Engineer: The target is an antibiotic biosynthesis monooxygenase from Phnomibacter, possibly one domain of it. The site is awkward: mostly helical, with greasy side chains set among glutamates, histidines and an arginine. A binder must bury oily surface without stranding a charge. The target sequence is: MQPLTRVVKLTLMPEHIEAFRQIFQEHKQHIAAFEGCLELNAYQDNQEPHVFFTISRWSHTQALDNYRYSEFFKLLWSRVKPMFAAKAVAHSMTVV
The binder is a nanobody, numbered straight along its chain rather than by an antibody scheme. The starting sequence is: EVQLVESGGGLVQAGGSLRLSCVASGIDLSTSATAWYRQPPGNERDWVATIAGSSIGYADSVKGRFTVSRDNAKNTLYLQMNSLEPEDTATYYCWDLLYVIWGQGTLVTVSS

A model of the two together, with the target as the first chain:
Amino acid sequence: MQPLTRVVKLTLMPEHIEAFRQIFQEHKQHIAAFEGCLELNAYQDNQEPHVFFTISRWSHTQALDNYRYSEFFKLLWSRVKPMFAAKAVAHSMTVV
Amino acid sequence: EVQLVESGGGLVQAGGSLRLSCVASGIDLSTSATAWYRQPPGNERDWVATIAGSSIGYADSVKGRFTVSRDNAKNTLYLQMNSLEPEDTATYYCWDLLYVIWGQGTLVTVSS
């Protein structure tokens, strides 16, 4: 099985920046507790403070899919999606 | 209308066990994500455990000692705490993701 990295670019409405930070901090540890999650962080763009990237590393594709299709993810996403100013952009990548 | 009420806190000696309850009204816990948090005296609120559908997660500091469960018929979330240590002393809160609400908390004191 090959590890993979998932990056997600999130563009928030400015009024939701602090709410997003709080929601991520409240749920980061639950996401990281999914089997096969090796690393999870969120980063704020230094020049565009409404732009965030979440970067996670997973032991294999099924581990990421178990998270992405979970009821937990569905509920979390329904909470955060209304805060977006643009469609989220995601890439799943393998180390070269 | 939506309410979470914690109970079951108290004084317990180190090594002991305690079971906390969080009774929900106005929400259906079986279709939500609900969590336990704790706030030690003079400290920030820390995540303890979450249950969402069949997904369960625990903080490293409690893994193996605490068990979260849900009784859908009673619309109640439980936290079974075993092998308690003085550092587990805190006010324990129930929290719901969908409704973004907290309970009032229940105090657990673990004496040495």
């Amino acid at each position: 099985m090959q590890p993979l990295t998932r990056v997600v670019k999130l563009t928030l409405m400015p009024e939701h920046i602090e709410a997003f930070r709080q929601i991520f901090q409240e749920h980061k540890q639950h996401i990281a507790a999914f089997e096969g999650c090796l690393e999870l962080n969120a980063y704020q763009d230094n020049q565009e403070p409404h732009v965030f990237f979440t970067i996670s590393r997973w032991s294999h594709t099924q581990a990421l899919d178990n998270y992405r299709y979970s009821e937990f993810f569905k509920l979390l996403w329904s909470r955060v999606k209304p805060m977006f100013a643009a469609k989220a952009v995601a890439h799943s990548m393998t180390v070269v | 209308e939506v309410q979470l009420v914690e109970s079951g806190g108290g004084l317990v000696q180190a090594g002991g066990s305690l079971r906390l309850s969080c009774v929900a009204s106005g929400i259906d816990l079986s279709t939500s994500a609900t969590a336990w948090y704790r706030q030690p005296p003079g400290n920030e609120r820390d995540w303890v455990a979450t249950i969402a559908g069949s997904s369960i997660g625990y903080a490293d500091s409690v893994k193996g000692r605490f068990t979260v469960s849900r009784d859908n018929a009673k619309n109640t979330l439980y936290l079974q705490m075993n092998s308690l240590e003085p550092e587990d002393t805190a006010t324990y809160y129930c929290w719901d993701l969908l409704y973004v609400i907290w309970g009032q908390g229940t105090l657990v004191t673990v004496s040495s």

Analyst: Structures and binding effects alike are computed here, not measured. In the starting model, the binder's Leu97 packs against the target's His27, Leu75, Leu76 and Arg79, and its Trp95 against Glu26 and His27. Its Ala33, Thr50 and Ala52 add small contacts around His30, Phe72 and Leu75.

Engineer: First, glutamate in place of Ser55 and methionine in place of Val100. Ser55, in CDR2, only grazes the target's His30, Phe34 and Phe72; Val100, in CDR3, packs on Arg79. Were the binder to carry both mutations, how would it fare against the target relative to the start?

Analyst: Likely better, by a large predicted margin, so both are carried forward. Glu55 packs on Ser70 and Glu71, and its side chain hydrogen-bonds to the backbone of Glu71 and Phe72, although its charge sits near Glu71's like charge. Met100 reaches Ala19, Gln22 and Ile23 as well as Arg79. The longer side chains probably help, but their shares can't be separated.

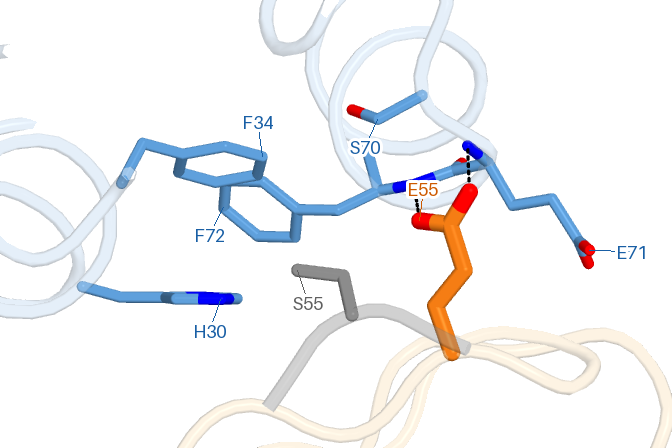
Glutamate in place of Ser55, with the old side chain gray, the new one orange and the target's His30, Phe34, Ser70, Glu71 and Phe72 blue. The close-ups each come from a single predicted structure, whose polar contacts are dashed; the text counts only contacts that most of the models share.

Engineer: Next, aspartate in place of Glu55, with valine back in place of Met100. That touches both the bonds to the Glu71 and Phe72 backbone and the packing on Ala19, Gln22, Ile23 and Arg79. Does this variant hold on to the target more tightly?

Analyst: Seemingly not; its predicted grip loosens greatly, and the running best stands. The model finds no reliable placement for either residue. Both replacements are shorter, so lost reach is a reasonable inference. Aspartate keeps the negative charge, which suggests that charge alone isn't enough at 55.

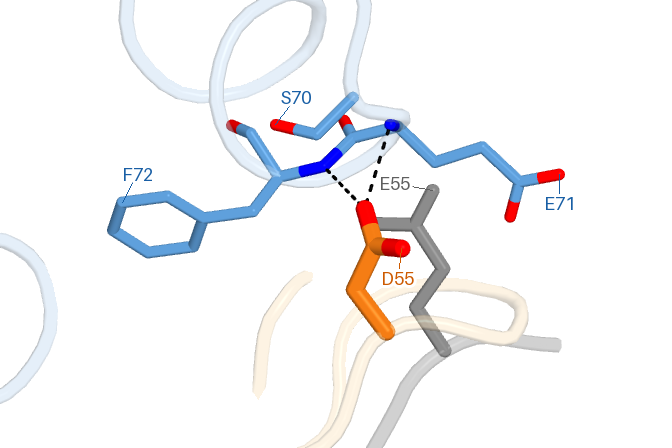
Aspartate in place of Glu55, beside the target's Ser70, Glu71 and Phe72.

Engineer: Take asparagine in place of Ala52 and tryptophan in place of Leu98. Ala52, in CDR2, packs on Phe72. Leu98, in CDR3, packs on Arg79 and gives it a backbone hydrogen bond. Give a verdict: tighter, looser or same binding?

Analyst: Looser, by a wide predicted margin; neither mutation is kept. With no dependable pose, there are no new contacts to read. Asparagine's polar group may suit Phe72 poorly, and tryptophan is much bulkier than leucine, but the pair doesn't show which matters.

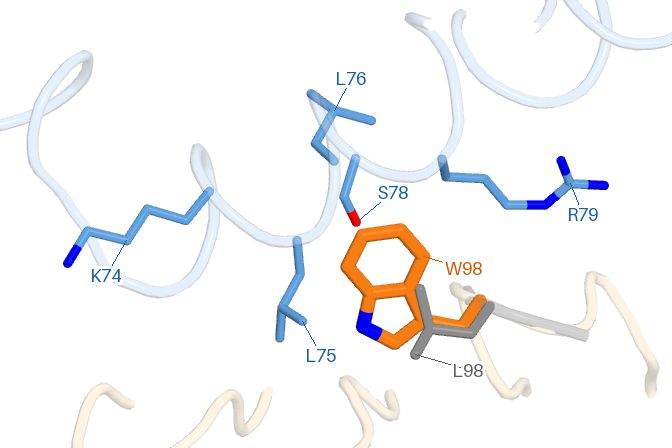
Tryptophan in place of Leu98, laid onto the earlier design's pose, near the target's Lys74, Leu75, Leu76, Ser78 and Arg79.

Engineer: Now phenylalanine in place of Leu98 and glutamine in place of Met100. Leu98 has the Arg79 contacts just described, and Met100 lies over Ala19, Gln22, Ile23 and Arg79. Good or bad for binding?

Analyst: Bad, by a plain predicted margin, so the running best is unchanged. Phe98 keeps the backbone bond to Arg79 and adds packing on Leu75. Gln100 packs only on Ile23 while hydrogen-bonding to Arg79, and Trp95 loses its hydrogen bond to His27. Swapping oily contact for a polar one at 100 may be the cost.

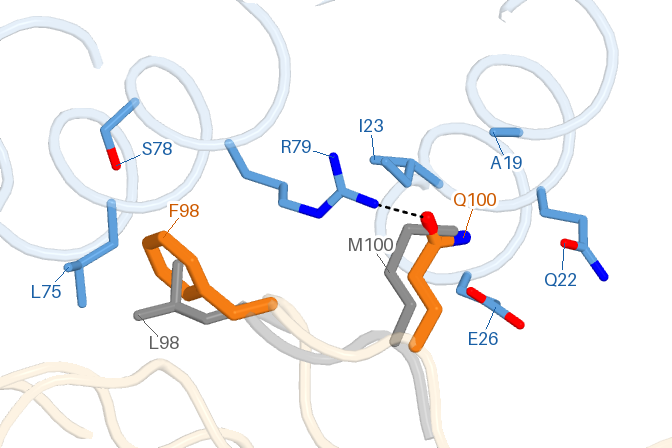
Phenylalanine in place of Leu98 and glutamine in place of Met100, near the target's Ala19, Gln22, Ile23, Leu75 and Arg79.

Engineer: What about glutamate in place of Leu98 and alanine in place of Tyr99? Leu98 packs on and backbone-bonds to Arg79; Tyr99, also in CDR3, has no steady target contact. Would the pair likely compromise the hold of the binder on the target?

Analyst: Unlikely; the hold would probably tighten, by a plain margin, and both mutations join the running best. Glu98 keeps only the backbone bond to Arg79, and Ala99 touches nothing. Leu97 gains a backbone bond to Arg79, while Leu97 and Ala33 lose packing on Leu75. These contacts don't clearly explain the gain. A negative charge near Arg79 may help, though no direct side-chain contact is seen.

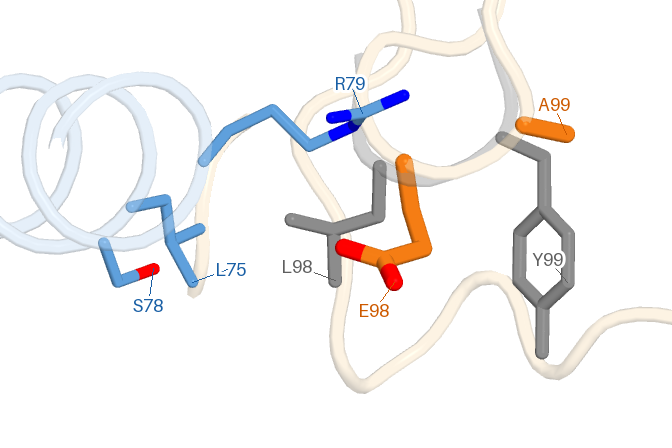
Glutamate in place of Leu98 and alanine in place of Tyr99, near the target's Leu75, Ser78 and Arg79.

Engineer: In CDR2, consider leucine in place of Ser54 and leucine in place of Gly57. Ser54 hydrogen-bonds to Glu71 through both side chain and backbone; Gly57 just brushes His30. Gain, loss or no change?

Analyst: Loss, and a large one by prediction; the running best stays. The binder settles in a different pose, where Leu54 has only slight contact with Glu71 and Leu57 lies loosely near His27 and Leu75. Leucine's side chain can't hydrogen-bond to Glu71, which may contribute.

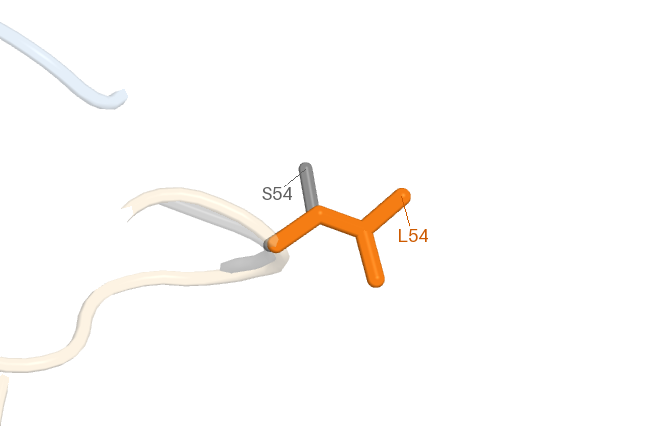
Leucine in place of Ser54, with the old binder laid onto the new pose; no target residue is close enough to be drawn.

Engineer: Then arginine in place of Gly53 and aspartate in place of Leu97. Gly53, in CDR2, lies near Glu71 and Leu75. Leu97 packs on Ile23, His27, Leu76 and Arg79, with a backbone bond to Arg79. Were the binder to carry these, how would it fare relative to the running best?

Analyst: Likely much worse, so neither is adopted. No trustworthy pose emerges. A charged aspartate is a poor match for the oily part of Leu97's surroundings, which is the likelier trouble, but Arg53 could also contribute.

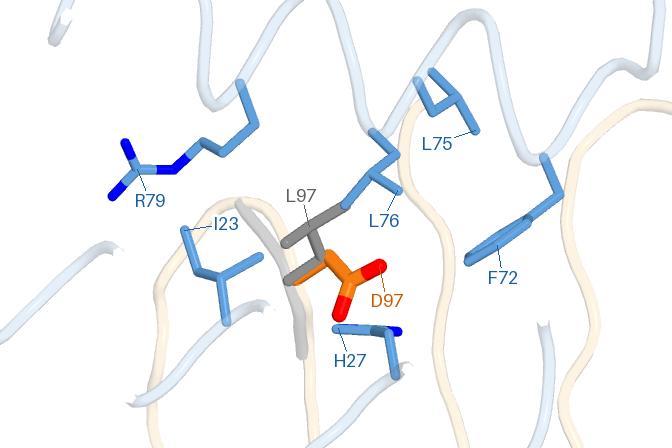
Aspartate in place of Leu97, laid onto the earlier design's pose, near the target's Ile23, His27, Phe72, Leu75, Leu76 and Arg79.

Engineer: Isoleucine in place of Leu29 and tryptophan in place of Gly57 come next. Leu29, in CDR1, has no steady target contact, and Gly57 still only brushes His30. Does this variant hold on to the target more tightly?

Analyst: Seemingly yes, by a plain predicted margin, and both mutations are carried forward. Trp57 packs on His30, Phe34 and Phe72, and Trp95 now packs on His27. Glu55 gives up its packing on Ser70 and its bond to the Phe72 backbone. Ile29 still touches nothing, so the broad aromatic surface of Trp57 is the likelier source, though the two weren't tried apart.

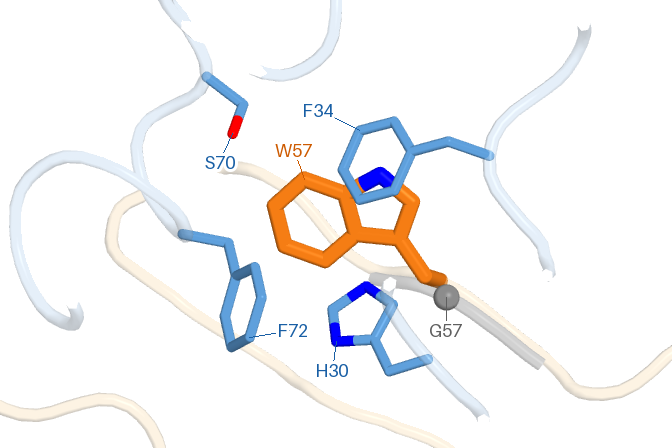
Tryptophan in place of Gly57, near the target's His30, Phe34, Ser70 and Phe72.

Engineer: Try tryptophan in place of Gly53 and glutamine in place of Ser54. Gly53 sits lightly beside Glu71, and Ser54's side chain hydrogen-bonds to it. Verdict: tighter, looser or same?

Analyst: Looser, with a large predicted drop; the running best is retained. Trp53 does pack on Glu71, but Gln54 makes no steady contact. Losing the serine's hydrogen bond probably hurts, and an aromatic ring against a charged glutamate may be weak compensation.

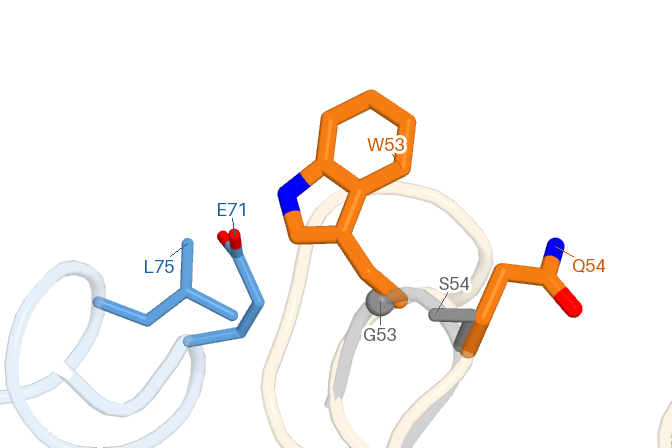
Tryptophan in place of Gly53 and glutamine in place of Ser54, near the target's Glu71 and Leu75.

Engineer: Threonine in place of Ser54 and aspartate in place of Trp95, then. Ser54 bonds to Glu71. Trp95, in CDR3, packs on Gln22, Glu26 and His27 and hydrogen-bonds to His27. Good or bad for binding?

Analyst: Bad, and severely so in the predictions; both are set aside. The modelled pose can't be relied on. Aspartate gives up a large aromatic surface and brings negative charge towards Glu26. Threonine keeps a hydroxyl, so suspicion falls more on Asp95, without proof.

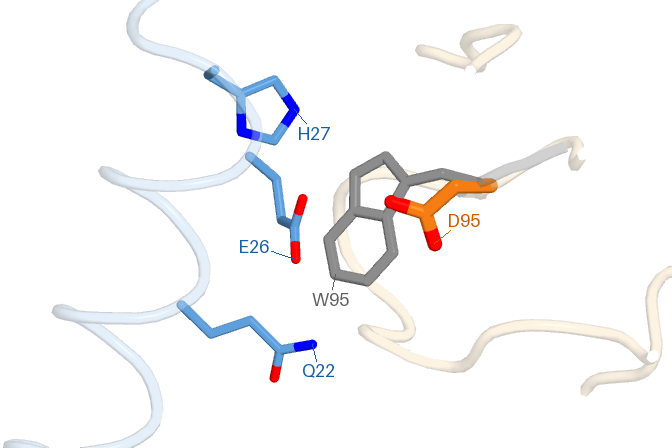
Aspartate in place of Trp95, laid onto the earlier design's pose, near the target's Gln22, Glu26 and His27.

Engineer: Consider aspartate in place of Thr50 and phenylalanine in place of Met100. Thr50, in CDR2, hydrogen-bonds to His30 and packs on it and Phe72; Met100 still covers Ala19, Gln22, Ile23 and Arg79. Would this likely compromise the hold?

Analyst: Yes, very likely, by a large predicted margin, and the running best stands. Neither new residue has a settled position. A charge facing Phe72 is one plausible problem; phenylalanine's different shape at 100 is another.

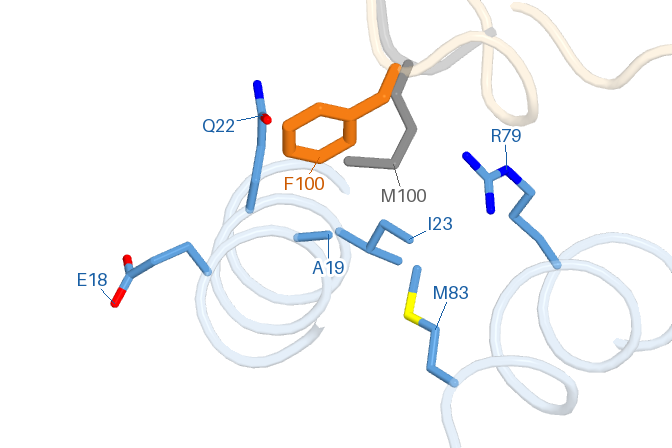
Phenylalanine in place of Met100, laid onto the earlier design's pose, near the target's Ala19, Gln22, Ile23, Arg79 and Met83.

Engineer: Phenylalanine in place of Thr50, this time with arginine in place of Gly53. The old residues are Thr50, on His30 and Phe72, and Gly53, close to Glu71. Gain, loss or no change?

Analyst: Loss, again large by prediction, so nothing changes in the running best. The pose is too uncertain to show new contacts. Phenylalanine can't replace threonine's hydrogen bond to His30, and it is far larger. Arg53 has the opposite charge to Glu71, yet any attraction doesn't rescue the pair.

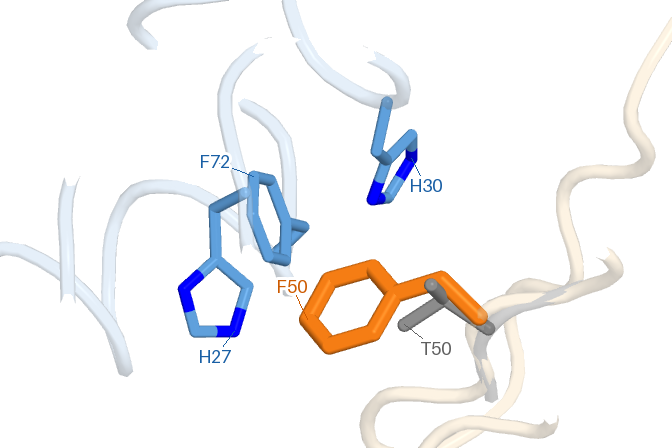
Phenylalanine in place of Thr50, laid onto the earlier design's pose, near the target's His27, His30 and Phe72.

Engineer: Isoleucine in place of Gly53 and tyrosine in place of Ser54 would alter the same stretch by Glu71, where Gly53 is merely close and Ser54 hydrogen-bonds. How would this design fare relative to the running best?

Analyst: Likely far worse, and it isn't carried forward. Ile53 and Tyr54 both pack on Glu71 and bond to it through their backbones, and Glu55 adds a backbone bond. But Thr50 and Ala52 lose packing on Phe72, and Trp95 loses its bond to His27. The added bulk may cost more elsewhere than it earns at Glu71.

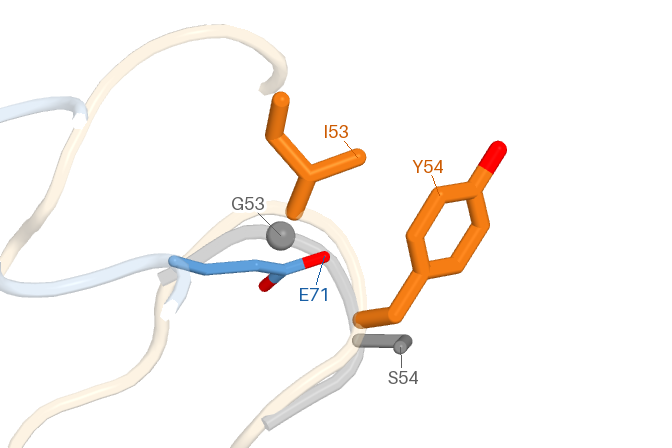
Isoleucine in place of Gly53 and tyrosine in place of Ser54, beside the target's Glu71.

Engineer: Now arginine in place of Trp57 and threonine in place of Leu97. Trp57 packs on His30, Phe34 and Phe72; Leu97 on Ile23, His27, Leu75, Leu76 and Arg79, with its backbone bond to Arg79. Does this variant grip more tightly?

Analyst: Seemingly not; the predicted grip loosens greatly, and both old residues stay. No firm pose is available. Both mutations remove oily or aromatic surface, a likely loss here, but their effects are entangled.

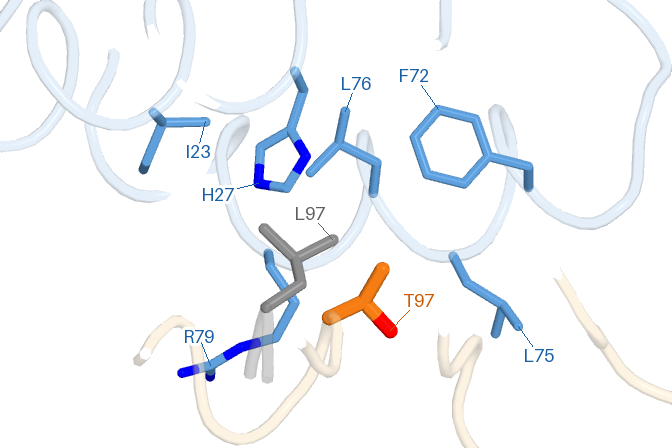
Threonine in place of Leu97, near the target's Ile23, His27, Phe72, Leu75, Leu76 and Arg79.

Engineer: Arginine in place of Ala52 and tyrosine in place of Leu97? Ala52 packs on Glu71 and Phe72, and Leu97 has the same contacts as before. Tighter, looser or same?

Analyst: Looser, by a large predicted margin; the running best holds. The model offers no confident contacts for either. Both side chains are much bigger than those they replace, so crowding is a fair guess.

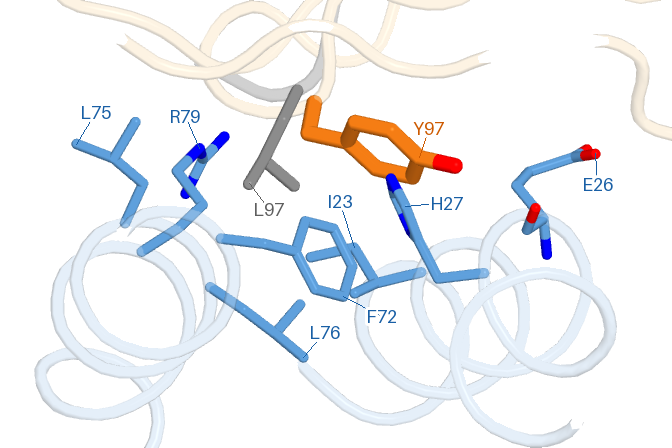
Tyrosine in place of Leu97, laid onto the earlier design's pose, near the target's Ile23, His27, Phe72, Leu75, Leu76 and Arg79.

Engineer: Take leucine in place of Trp57 and leucine back in place of Glu98. Trp57 covers His30, Phe34 and Phe72; Glu98 offers Arg79 only a backbone bond. Good or bad for binding?

Analyst: Bad, by a plain predicted margin, and neither is kept. Leu57 packs on His30, Ala33 and Phe34, and Leu98 packs on Arg79 while keeping the backbone bond. Glu55 regains Ser70 and the Phe72 backbone, but Thr50 loses Phe72, Trp95 loses Gln22 and Leu97 loses Ile23. Leucine is oily but lacks tryptophan's broad aromatic face, a possible reason.

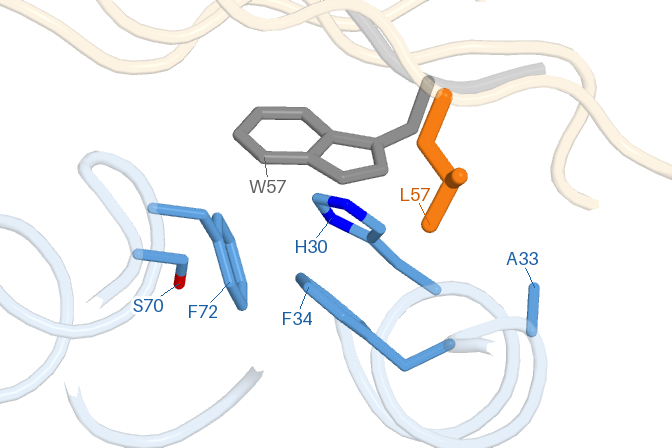
Leucine in place of Trp57, near the target's His30, Ala33, Phe34, Ser70 and Phe72.

Engineer: And leucine in place of Thr31 with lysine in place of Leu97? Thr31, in CDR1, scarcely meets Leu75, while Leu97 sits among Ile23, His27, Leu75, Leu76 and Arg79. Would that compromise the hold?

Analyst: Yes, probably badly, so the running best is unchanged. No pose is dependable. Lysine would bring positive charge near Arg79 and into oily surroundings, a likely fault, though Leu31 isn't cleared.

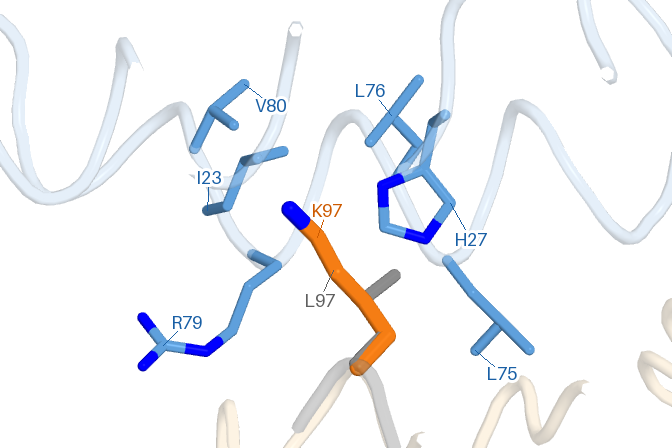
Lysine in place of Leu97, laid onto the earlier design's pose, near the target's Ile23, His27, Leu75, Leu76 and Arg79.

Engineer: Which design finishes best?

Analyst: The one with Ile29, Glu55, Trp57, Glu98, Ala99 and Met100, predicted to bind far better than the start. Its sequence is: EVQLVESGGGLVQAGGSLRLSCVASGIDISTSATAWYRQPPGNERDWVATIAGSEIWYADSVKGRFTVSRDNAKNTLYLQMNSLEPEDTATYYCWDLEAMIWGQGTLVTVSS

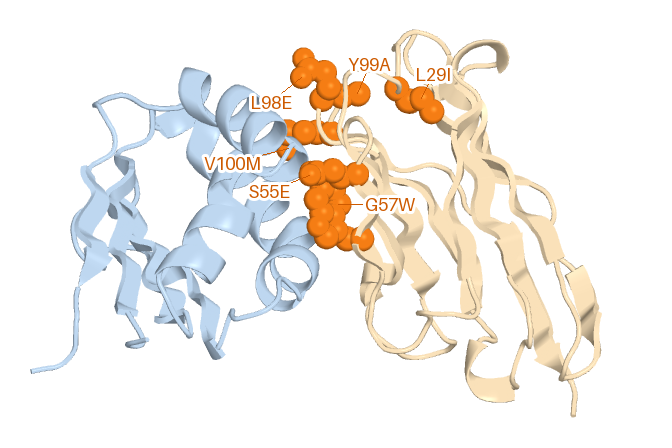
The whole final complex, with the target pale blue, the binder pale orange and the side chains that differ from the start as orange spheres.

Engineer: What does this target want from a binder?

Analyst: The predictions favor an oily, well-fitted CDR3. Leu97 is central: aspartate, threonine, tyrosine and lysine all fare far worse there, though always alongside another mutation. Keep Trp95 for Glu26 and His27, and a long, flexible, oily methionine at 100, where valine, glutamine and phenylalanine all sit in weaker pairs. Glutamate at 98 is favored near Arg79, with its reason uncertain.

In CDR2, the predictions favor tryptophan at 57 over His30, Phe34 and Phe72, and glutamate at 55, long enough to bond to the target's backbone. Keep 50, 52, 53 and 54 small: threonine for His30, alanine beside Phe72, glycine near Glu71, and serine to bond with Glu71. Every replacement tried at those four lowers the predicted binding, but none was tested alone. Avoid bulk there, and avoid charge or lost oily surface at 97. Whether the design really binds remains unknown.